# Fitting a nanobody to a helical face of acylphosphatase

## The chemical problem

The target is acylphosphatase from Paramecium, a small enzyme. The site of interest is mostly helical and chemically mixed. F24, L32, W63 and V67 offer nonpolar surface, but K23, E27, K55, K56, E58 and E59 surround them with charge, and Q28, N31, H62 and N66 add polar groups. A short loop, G68-S69-P70, borders the helices. A binder has to cover the greasy patches without stranding the charged and polar groups.

Target sequence: MIKKYFSFDFQVIGKVQGVFFRKFTKEQGTNLGLVGWVENQKDGSVKGVAQGDQKKCEEMIHWLSNVGSPKSKIEKMIKTNEREIDKLQYKDFSVRDDKKQK

The binder is a nanobody, which reaches its target mainly through three loops, CDR1, CDR2 and CDR3. Residues are numbered sequentially along each chain.

Starting binder sequence: QVQLVESGGGLVQAGGSLRLSCAASGRTSSNYAMGWFRQAPGKERESVAAITLKFGTTHYADSVKGRFTISRDNSKNTVYLQMNSLKPEDTAVYYCAAGRHFYRGRAEYADYWGQGTQVTVSS

Co-folded model of the target and the binder:
Amino acid sequence: MIKKYFSFDFQVIGKVQGVFFRKFTKEQGTNLGLVGWVENQKDGSVKGVAQGDQKKCEEMIHWLSNVGSPKSKIEKMIKTNEREIDKLQYKDFSVRDDKKQK
Amino acid sequence: QVQLVESGGGLVQAGGSLRLSCAASGRTSSNYAMGWFRQAPGKERESVAAITLKFGTTHYADSVKGRFTISRDNSKNTVYLQMNSLKPEDTAVYYCAAGRHFYRGRAEYADYWGQGTQVTVSS
Repeated sequence: MIKKYFSFDFQVIGKVQGVFFRKFTKEQGTNLGLVGWVENQKDGSVKGVAQGDQKKCEEMIHWLSNVGSPKSKIEKMIKTNEREIDKLQYKDFSVRDDKKQK
Repeated sequence: QVQLVESGGGLVQAGGSLRLSCAASGRTSSNYAMGWFRQAPGKERESVAAITLKFGTTHYADSVKGRFTISRDNSKNTVYLQMNSLKPEDTAVYYCAAGRHFYRGRAEYADYWGQGTQVTVSS
């Protein structure tokens, strides 16, 4: 049986930086068996990619839309680039930290 | 505001079974998870099992895997803990908990607690 995975991109808008949102997103994604990444954006939003089993992706979408980290306030979640994939494109679910400059 | 009421505790011989119920009343949401903690005398409260209400994703403590099953009935706002193959070590007060950020049975993220129901397993 050929296993099918799902992939989606997300952008979460609201009070989502400085509230451990990326840490909890990594924890949630990892616990659901998903791979991908999450990153703060300059506009104050949080973006990322999640991939894995379809039902687990649905649960992740719900979490990113309605739950979030304890101190976050989610105003909107934008889901894009939903597709089936044959192969996971990441090894784990990671946090991409802000790049520091000298 | 949510209120949680446990039932189903009691005395049972080792190897026996009990089914705990936790009914939620008040303003509930599909965003909640519900679960069970237990506390034996002189010990810290520990996670037993949890379930997310919308998706039914479960988590179990290693000590109860294969013996306990958590389930939900969303039409009754109730979760159940089927406890099979009970051991004296399972003796504790069992507390129902619920929370919006209550994931994998983490007590610090539980928003609501029941008053507890005693489970006693005799050898």

Structures and outcomes alike are computed, not measured: the effect of each mutation is read from how a structure prediction model rates the interface. The model cannot place the starting binder on the target with confidence, so its contacts are unknown. It serves as the first running best.

## Design 1: Y103->F with Y109->F

The modeled complex suggests that Y103->F with Y109->F, both in CDR3, loosens binding to the target versus the running best. Each mutation keeps the aromatic ring and removes the hydroxyl. Neither the old nor the new contacts can be read reliably, so the structure does not explain the loss. The starting binder stays the running best.

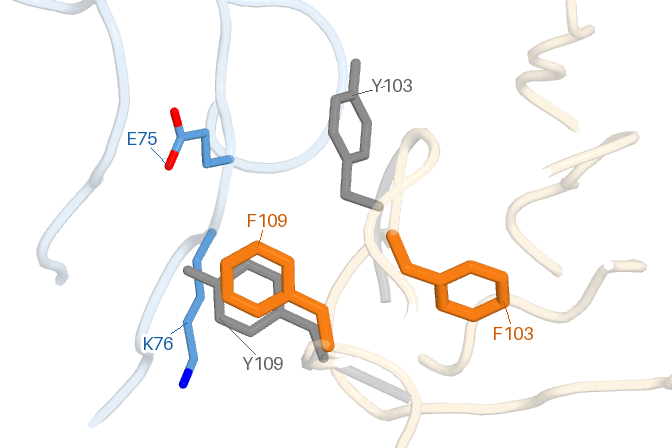
Close-up of Y103->F and Y109->F, old side chains gray, new ones orange, and the target's E75 and K76 blue. The close-ups each come from a single predicted structure, whose polar contacts are dashed; the description keeps to bonds found in a majority of the models.

## Design 2: F55->G with Y109->F

Predicted binding of this binder to the target, given F55->G in CDR2 and Y109->F in CDR3, drops. Glycine removes the whole phenylalanine side chain at 55, which may cost nonpolar surface. Without a trustworthy pose before or after, that remains a guess. The running best is unchanged.

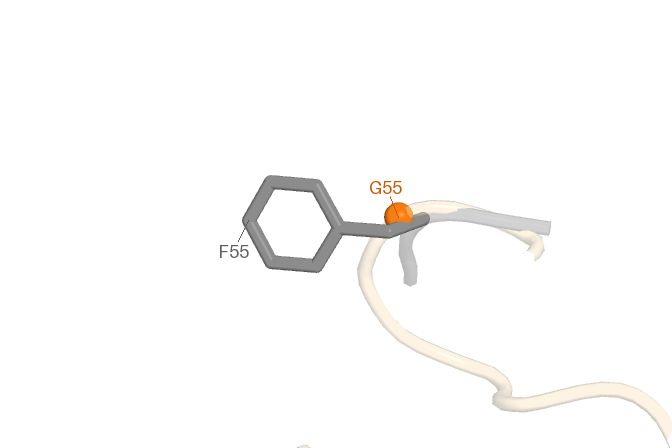
Close-up of F55->G, with no target residue close enough to be drawn.

## Design 3: K54->M with Y103->N

What the K54->M (CDR2) and Y103->N (CDR3) variant does to predicted binding, relative to the running best, is reduce it. One mutation trades a positive charge for a nonpolar chain; the other trades an aromatic ring for a small polar amide. With no dependable contacts on either side, neither can be singled out. The starting binder is kept.

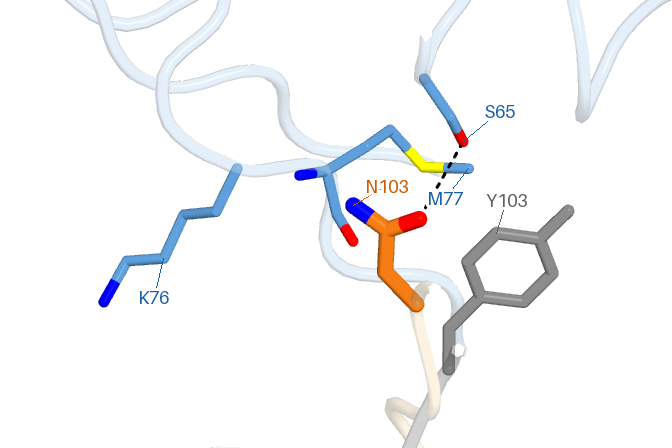
Close-up of Y103->N near the target's S65, K76 and M77.

## Design 4: T52->S with Y109->L

For the T52->S (CDR2) and Y109->L (CDR3) variant, the predicted binding affinity declines. Serine keeps the hydroxyl of threonine but loses its methyl group; leucine stays nonpolar but gives up the tyrosine ring and hydroxyl. The model still settles on no reliable arrangement, so the contacts offer no explanation. The running best stands.

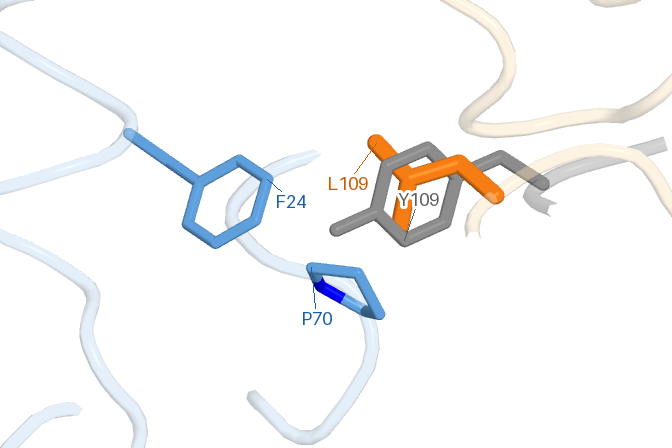
Close-up of Y109->L near the target's F24 and P70.

## Design 5: H101->F with Y103->M

The modeled complex suggests that H101->F with Y103->M, both in CDR3, loosens binding versus the running best. The pair makes the loop greasier, removing the histidine's polar ring and the tyrosine's hydroxyl. The interface remains too uncertain to say what that costs. The starting binder carries on.

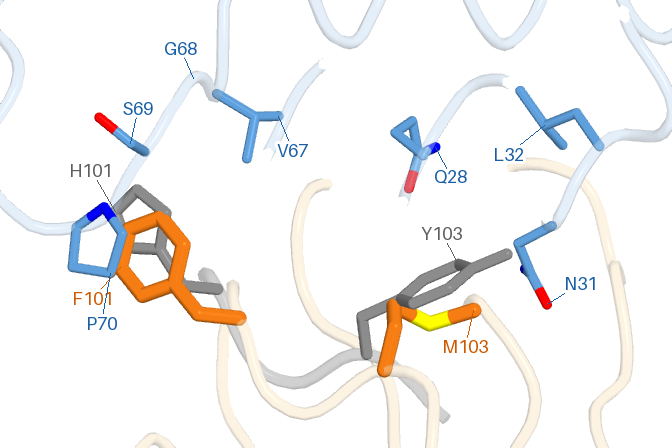
Close-up of H101->F and Y103->M near the target's Q28, N31, L32, V67, G68, S69 and P70.

## Design 6: Y103->L with R106->W

Predicted binding of this binder to the target, given Y103->L and R106->W in CDR3, rises. The model now places the binder with confidence: L103 lies against the target's E27, and W106 against its F24. A broad aromatic side chain probably suits F24 better than a charged arginine does, though the two mutations arrive together and cannot be ranked. Both are carried forward in the new running best.

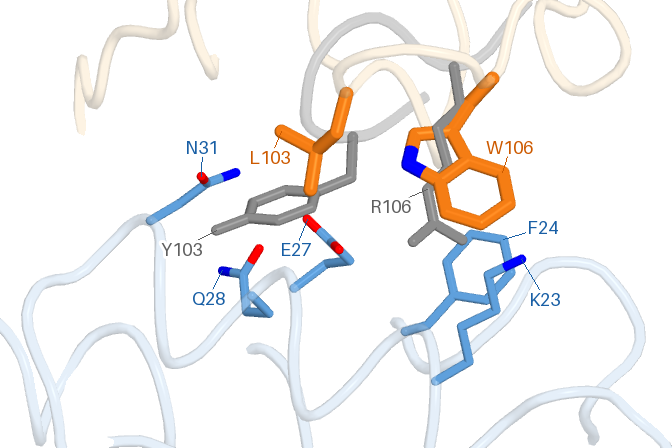
Close-up of Y103->L and R106->W near the target's K23, F24, E27, Q28 and N31.

## Design 7: F55->N with L103->I

What the F55->N (CDR2) and L103->I (CDR3) variant does to predicted binding, relative to the running best, is reduce it greatly. In the running best, F55 rests against the target's E59 and H62, and L103 against E27. The variant has no reliable pose. Asparagine is smaller and polar, so it probably cannot replace the phenylalanine's nonpolar surface; the part played by isoleucine is unresolved. Neither mutation is kept.

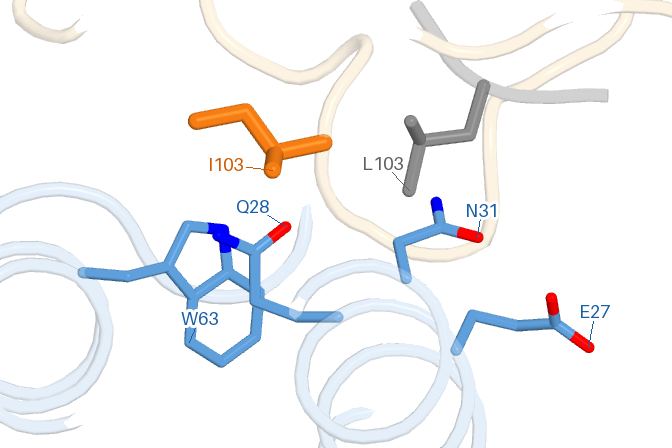
Close-up of L103->I, laid onto the earlier design's pose, near the target's E27, Q28, N31 and W63.

## Design 8: T57->N with W106->M

For the T57->N (CDR2) and W106->M (CDR3) variant, the predicted binding affinity declines sharply. Before the change, T57 sits against the target's L32 and hydrogen-bonds to E59, while W106 covers F24. Afterward the placement is no longer dependable. Asparagine is polar but lacks threonine's methyl group, and methionine lacks tryptophan's aromatic surface; either loss may matter. The running best is retained.

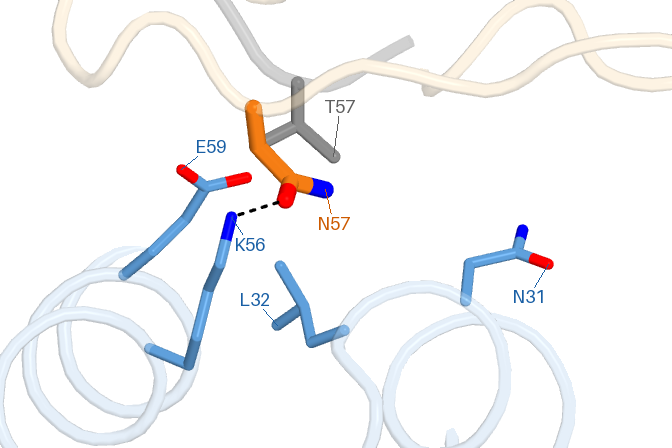
Close-up of T57->N near the target's L32, N31, K56 and E59.

## Design 9: F55->V with Y109->L

The modeled complex suggests that F55->V (CDR2) with Y109->L (CDR3) greatly loosens binding versus the running best. F55 had covered the target's E59 and H62, and Y109 had covered F24 and P70; the variant's contacts cannot be trusted. Valine is nonpolar but much smaller than phenylalanine, so lost contact area at 55 is a plausible cause, not an isolated one. The running best does not move.

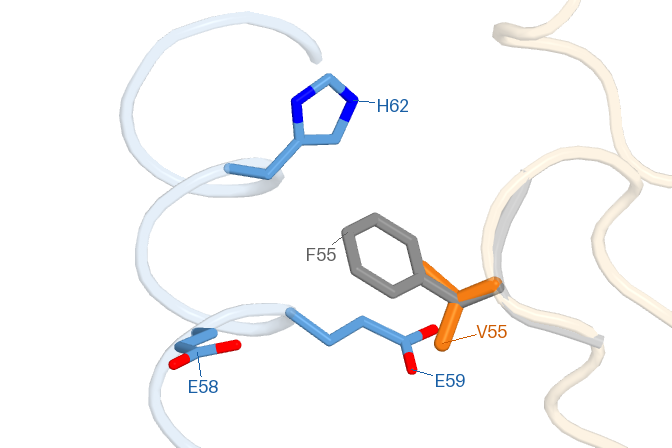
Close-up of F55->V, laid onto the earlier design's pose, near the target's E58, E59 and H62.

## Design 10: H59->L with R104->Y

Predicted binding of this binder to the target, given H59->L in CDR2 and R104->Y in CDR3, rises. H59 only grazes the target's N31, whereas L59 lies firmly against it. R104 has no steady contact, and Y104 makes a light one with the same N31. The unchanged W106 also gains a hydrogen bond to E27. Fuller contact from leucine may help, but the pair is untested separately. Both mutations join the running best.

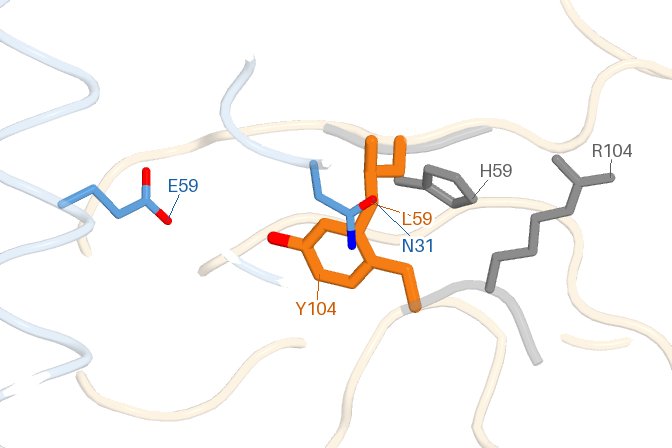
Close-up of H59->L and R104->Y near the target's N31 and E59.

## Design 11: Y104->F with Y109->R

What the Y104->F and Y109->R variant, changed twice in CDR3, does to predicted binding, relative to the running best, is reduce it greatly. Y104 touches the target's N31 only lightly, while Y109 rests against F24 and P70. The variant loses its confident placement. A positive charge in place of the tyrosine probably fits poorly against that nonpolar pair. The running best remains.

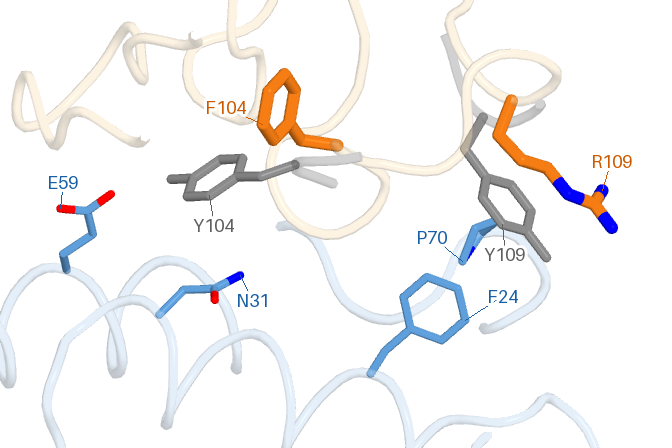
Close-up of Y104->F and Y109->R, laid onto the earlier design's pose, near the target's F24, N31, E59 and P70.

## Design 12: T57->L with Y109->S

For the T57->L (CDR2) and Y109->S (CDR3) variant, the predicted binding affinity declines sharply. T57 had touched the target's L32 and hydrogen-bonded to K56 and E59; Y109 had covered F24 and P70. No reliable pose survives. Leucine cannot make the threonine's hydrogen bonds, and serine offers little nonpolar surface, so both changes are suspect. Neither goes forward.

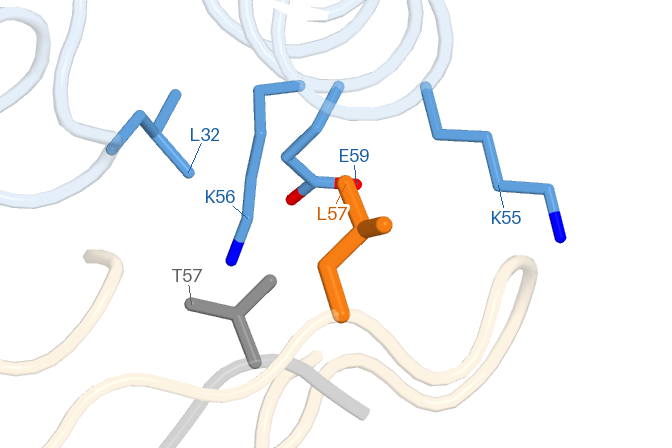
Close-up of T57->L near the target's L32, K55, K56 and E59.

## Design 13: L103->N with Y109->R

The modeled complex suggests that L103->N with Y109->R, both in CDR3, greatly loosens binding versus the running best. L103 now makes only slight contact with the target's Q28, whereas Y109 still leans on F24 and P70. The variant cannot be placed reliably. As before, arginine's charge is probably a poor match for F24 and P70, but the asparagine may contribute. The running best stays put.

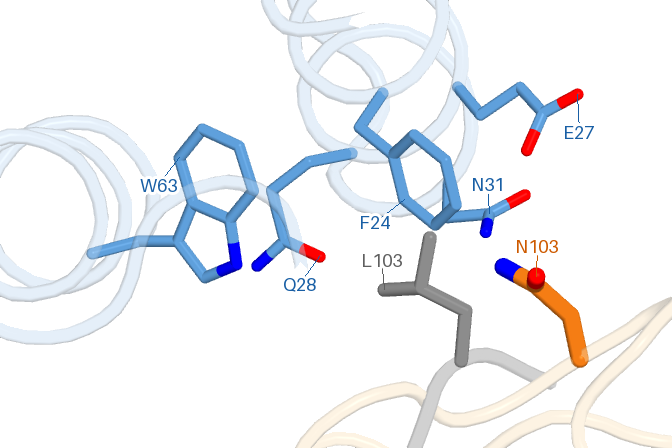
Close-up of L103->N, laid onto the earlier design's pose, near the target's F24, E27, Q28, N31 and W63.

## Design 14: R100->H with Y109->F

Predicted binding of this binder to the target, given R100->H and Y109->F in CDR3, stays about level. R100 merely brushes the target's V67, and H100 sits more closely against it. F109 keeps the contact with F24 but loses the one with P70. The small gain and small loss may offset each other. With no clear advantage, the running best is not replaced.

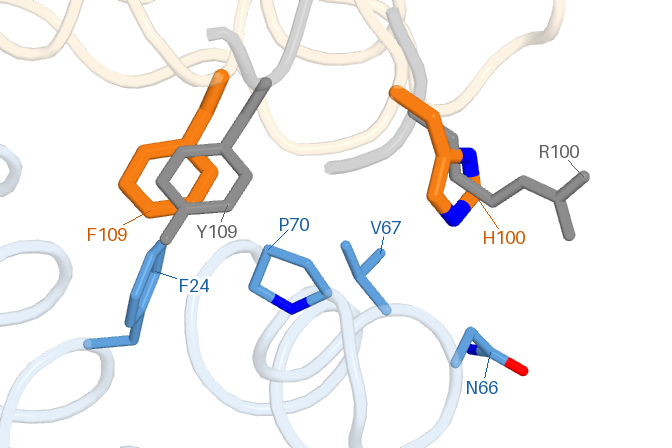
Close-up of R100->H and Y109->F near the target's F24, N66, V67 and P70.

## Design 15: N31->L with Y109->L

What the N31->L (CDR1) and Y109->L (CDR3) variant does to predicted binding, relative to the running best, is improve it greatly. L109 covers the same target residues as Y109, F24 and P70. The binder's N31 had hydrogen-bonded to the target's H62 and touched V67; L31 has no steady contact. Meanwhile the unchanged Y32 gains hydrogen bonds to Q28 and E59 and lies against Q28. Those new polar contacts may outweigh the ones lost at 31, but which mutation brings them is unclear. Both are carried forward.

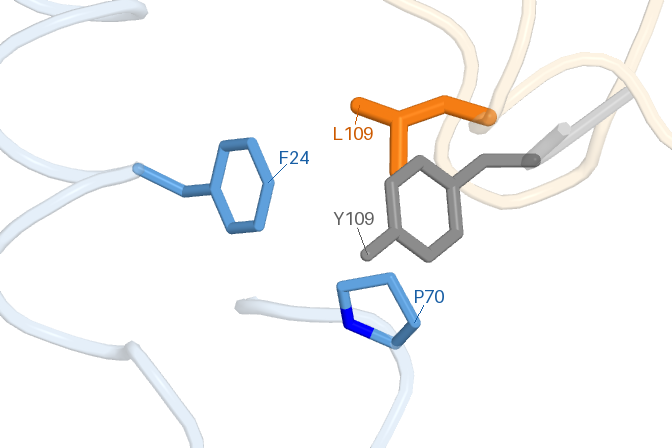
Close-up of Y109->L near the target's F24 and P70.

## Design 16: L59->R with L103->H

For the L59->R (CDR2) and L103->H (CDR3) variant, the predicted binding affinity declines sharply. Both new side chains hydrogen-bond to the target's N31, and T57 gains a hydrogen bond to K56. Yet L103's light contacts with F24, E27, Q28 and W63 disappear, as do Y32's packing against Q28, T57's against K56 and H101's against S69. The added hydrogen bonds apparently do not repay the lost packing. The running best holds.

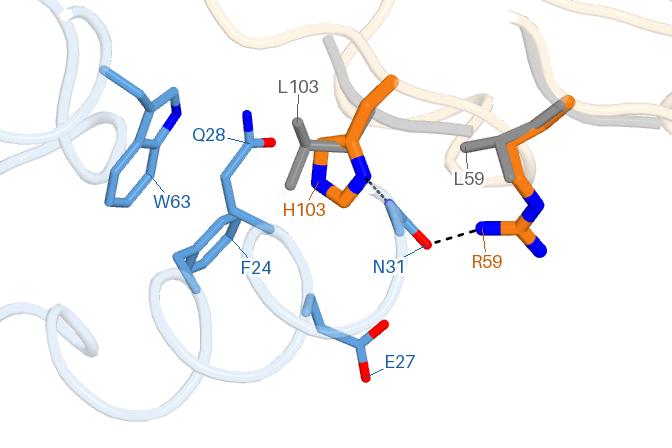
Close-up of L59->R and L103->H near the target's F24, E27, Q28, N31 and W63.

## Design 17: F55->Y with W106->R

The modeled complex suggests that F55->Y (CDR2) with W106->R (CDR3) greatly loosens binding versus the running best. Y55 keeps F55's contacts with the target's E58, E59 and H62. R106 forms a salt bridge with E27 and still touches F24, but W106's hydrogen bond to E27 and its contact with K23 are gone. Y32 and K54 also lose their packing against Q28 and H62. Exchanging a broad aromatic surface for a charge is a likely cost, though not an isolated one. Neither mutation is adopted.

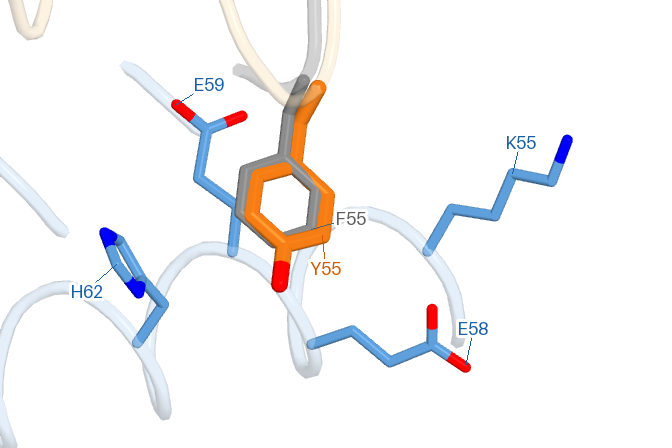
Close-up of F55->Y near the target's K55, E58, E59 and H62.

## Design 18: R100->V with L103->H

Predicted binding of this binder to the target, given R100->V and L103->H in CDR3, drops sharply. V100 retains a faint contact with the target's V67 but loses the one with N66. H103 brushes only Q28 and N31, no longer reaching F24, E27 or W63, and H101 leaves S69. These are modest changes for so large a drop, so the contacts explain it only in part. The running best is unchanged.

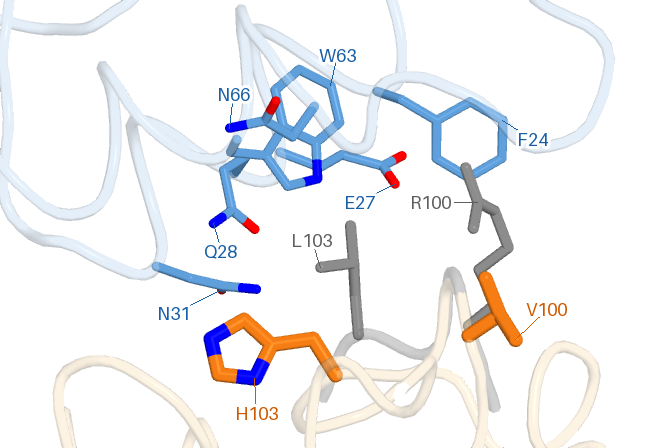
Close-up of R100->V and L103->H near the target's F24, E27, Q28, N31, W63 and N66.

## Design 19: T57->R with L109->M

What the T57->R (CDR2) and L109->M (CDR3) variant does to predicted binding, relative to the running best, is reduce it greatly. T57 had rested against the target's L32 and K56 and hydrogen-bonded to E59, while L109 had covered F24 and P70. The variant has no trustworthy pose. Arginine is far bulkier than threonine and brings a positive charge near K56, a plausible problem, but methionine's share is unknown. The running best survives.

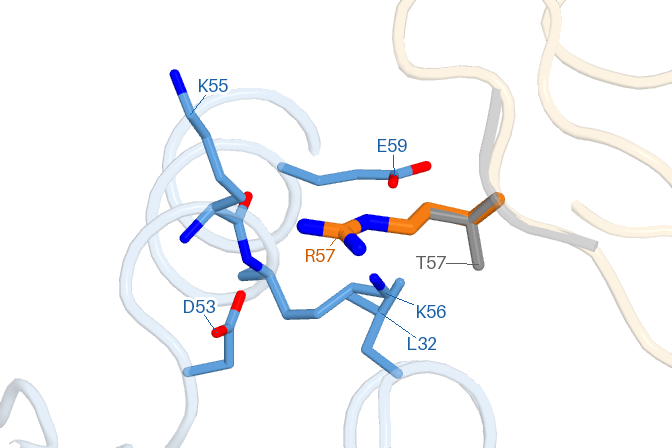
Close-up of T57->R, laid onto the earlier design's pose, near the target's L32, D53, K55, K56 and E59.

## The final binder

The overall best is the design that introduced N31->L with Y109->L, on top of Y103->L, R106->W, H59->L and R104->Y. It is predicted to bind far better than the starting binder, and its modeled interface is confident.

Final binder sequence: QVQLVESGGGLVQAGGSLRLSCAASGRTSSLYAMGWFRQAPGKERESVAAITLKFGTTLYADSVKGRFTISRDNSKNTVYLQMNSLKPEDTAVYYCAAGRHFLYGWAELADYWGQGTQVTVSS

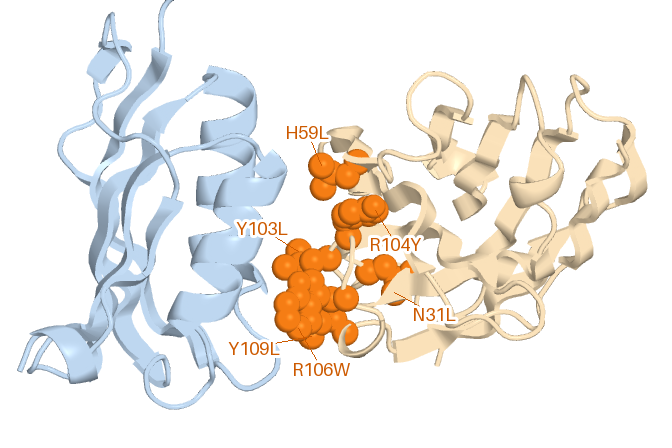
The whole final complex, target pale blue and binder pale orange, with side chains that differ from the start shown as orange spheres.

## What this target wants from a binder

The predictions favor nonpolar side chains where CDR3 meets the target's F24. Tryptophan at 106 covers K23, F24 and E27 and hydrogen-bonds to E27; methionine and arginine there both appear in much weaker designs. At 109, leucine rests against F24 and P70 in the final binder, but it also appears in two losing designs, so its value seems to depend on its surroundings. Phenylalanine held level in one confident pose, while arginine, serine and methionine accompany large losses.

In CDR2, F55 lies against E58, E59 and H62. Glycine, asparagine and valine all accompany losses, which favors a large aromatic side chain. Tyrosine keeps the contacts but was tried only alongside the loss of W106. T57 suits a small side chain with both a methyl and a hydroxyl, touching L32 and K56 and hydrogen-bonding to E59; asparagine, leucine and arginine all fare much worse in company. Leucine at 59 is favored against the target's N31, where arginine gains a hydrogen bond but sits in a losing design.

Polar contacts complete the interface. Y32 hydrogen-bonds to Q28 and E59, T52 hydrogen-bonds to E59, and H101 hydrogen-bonds to the backbone of V67. Leucine at 103 appears in every improved design, though its contacts are light in the final one and its own contribution is never isolated.

What to avoid, on these predictions, is putting charge or small polar groups against F24 and P70, shrinking F55, or trading broad packing for a single new hydrogen bond or salt bridge. Because every design changes two positions at once, these are preferences to test one mutation at a time, not settled rules.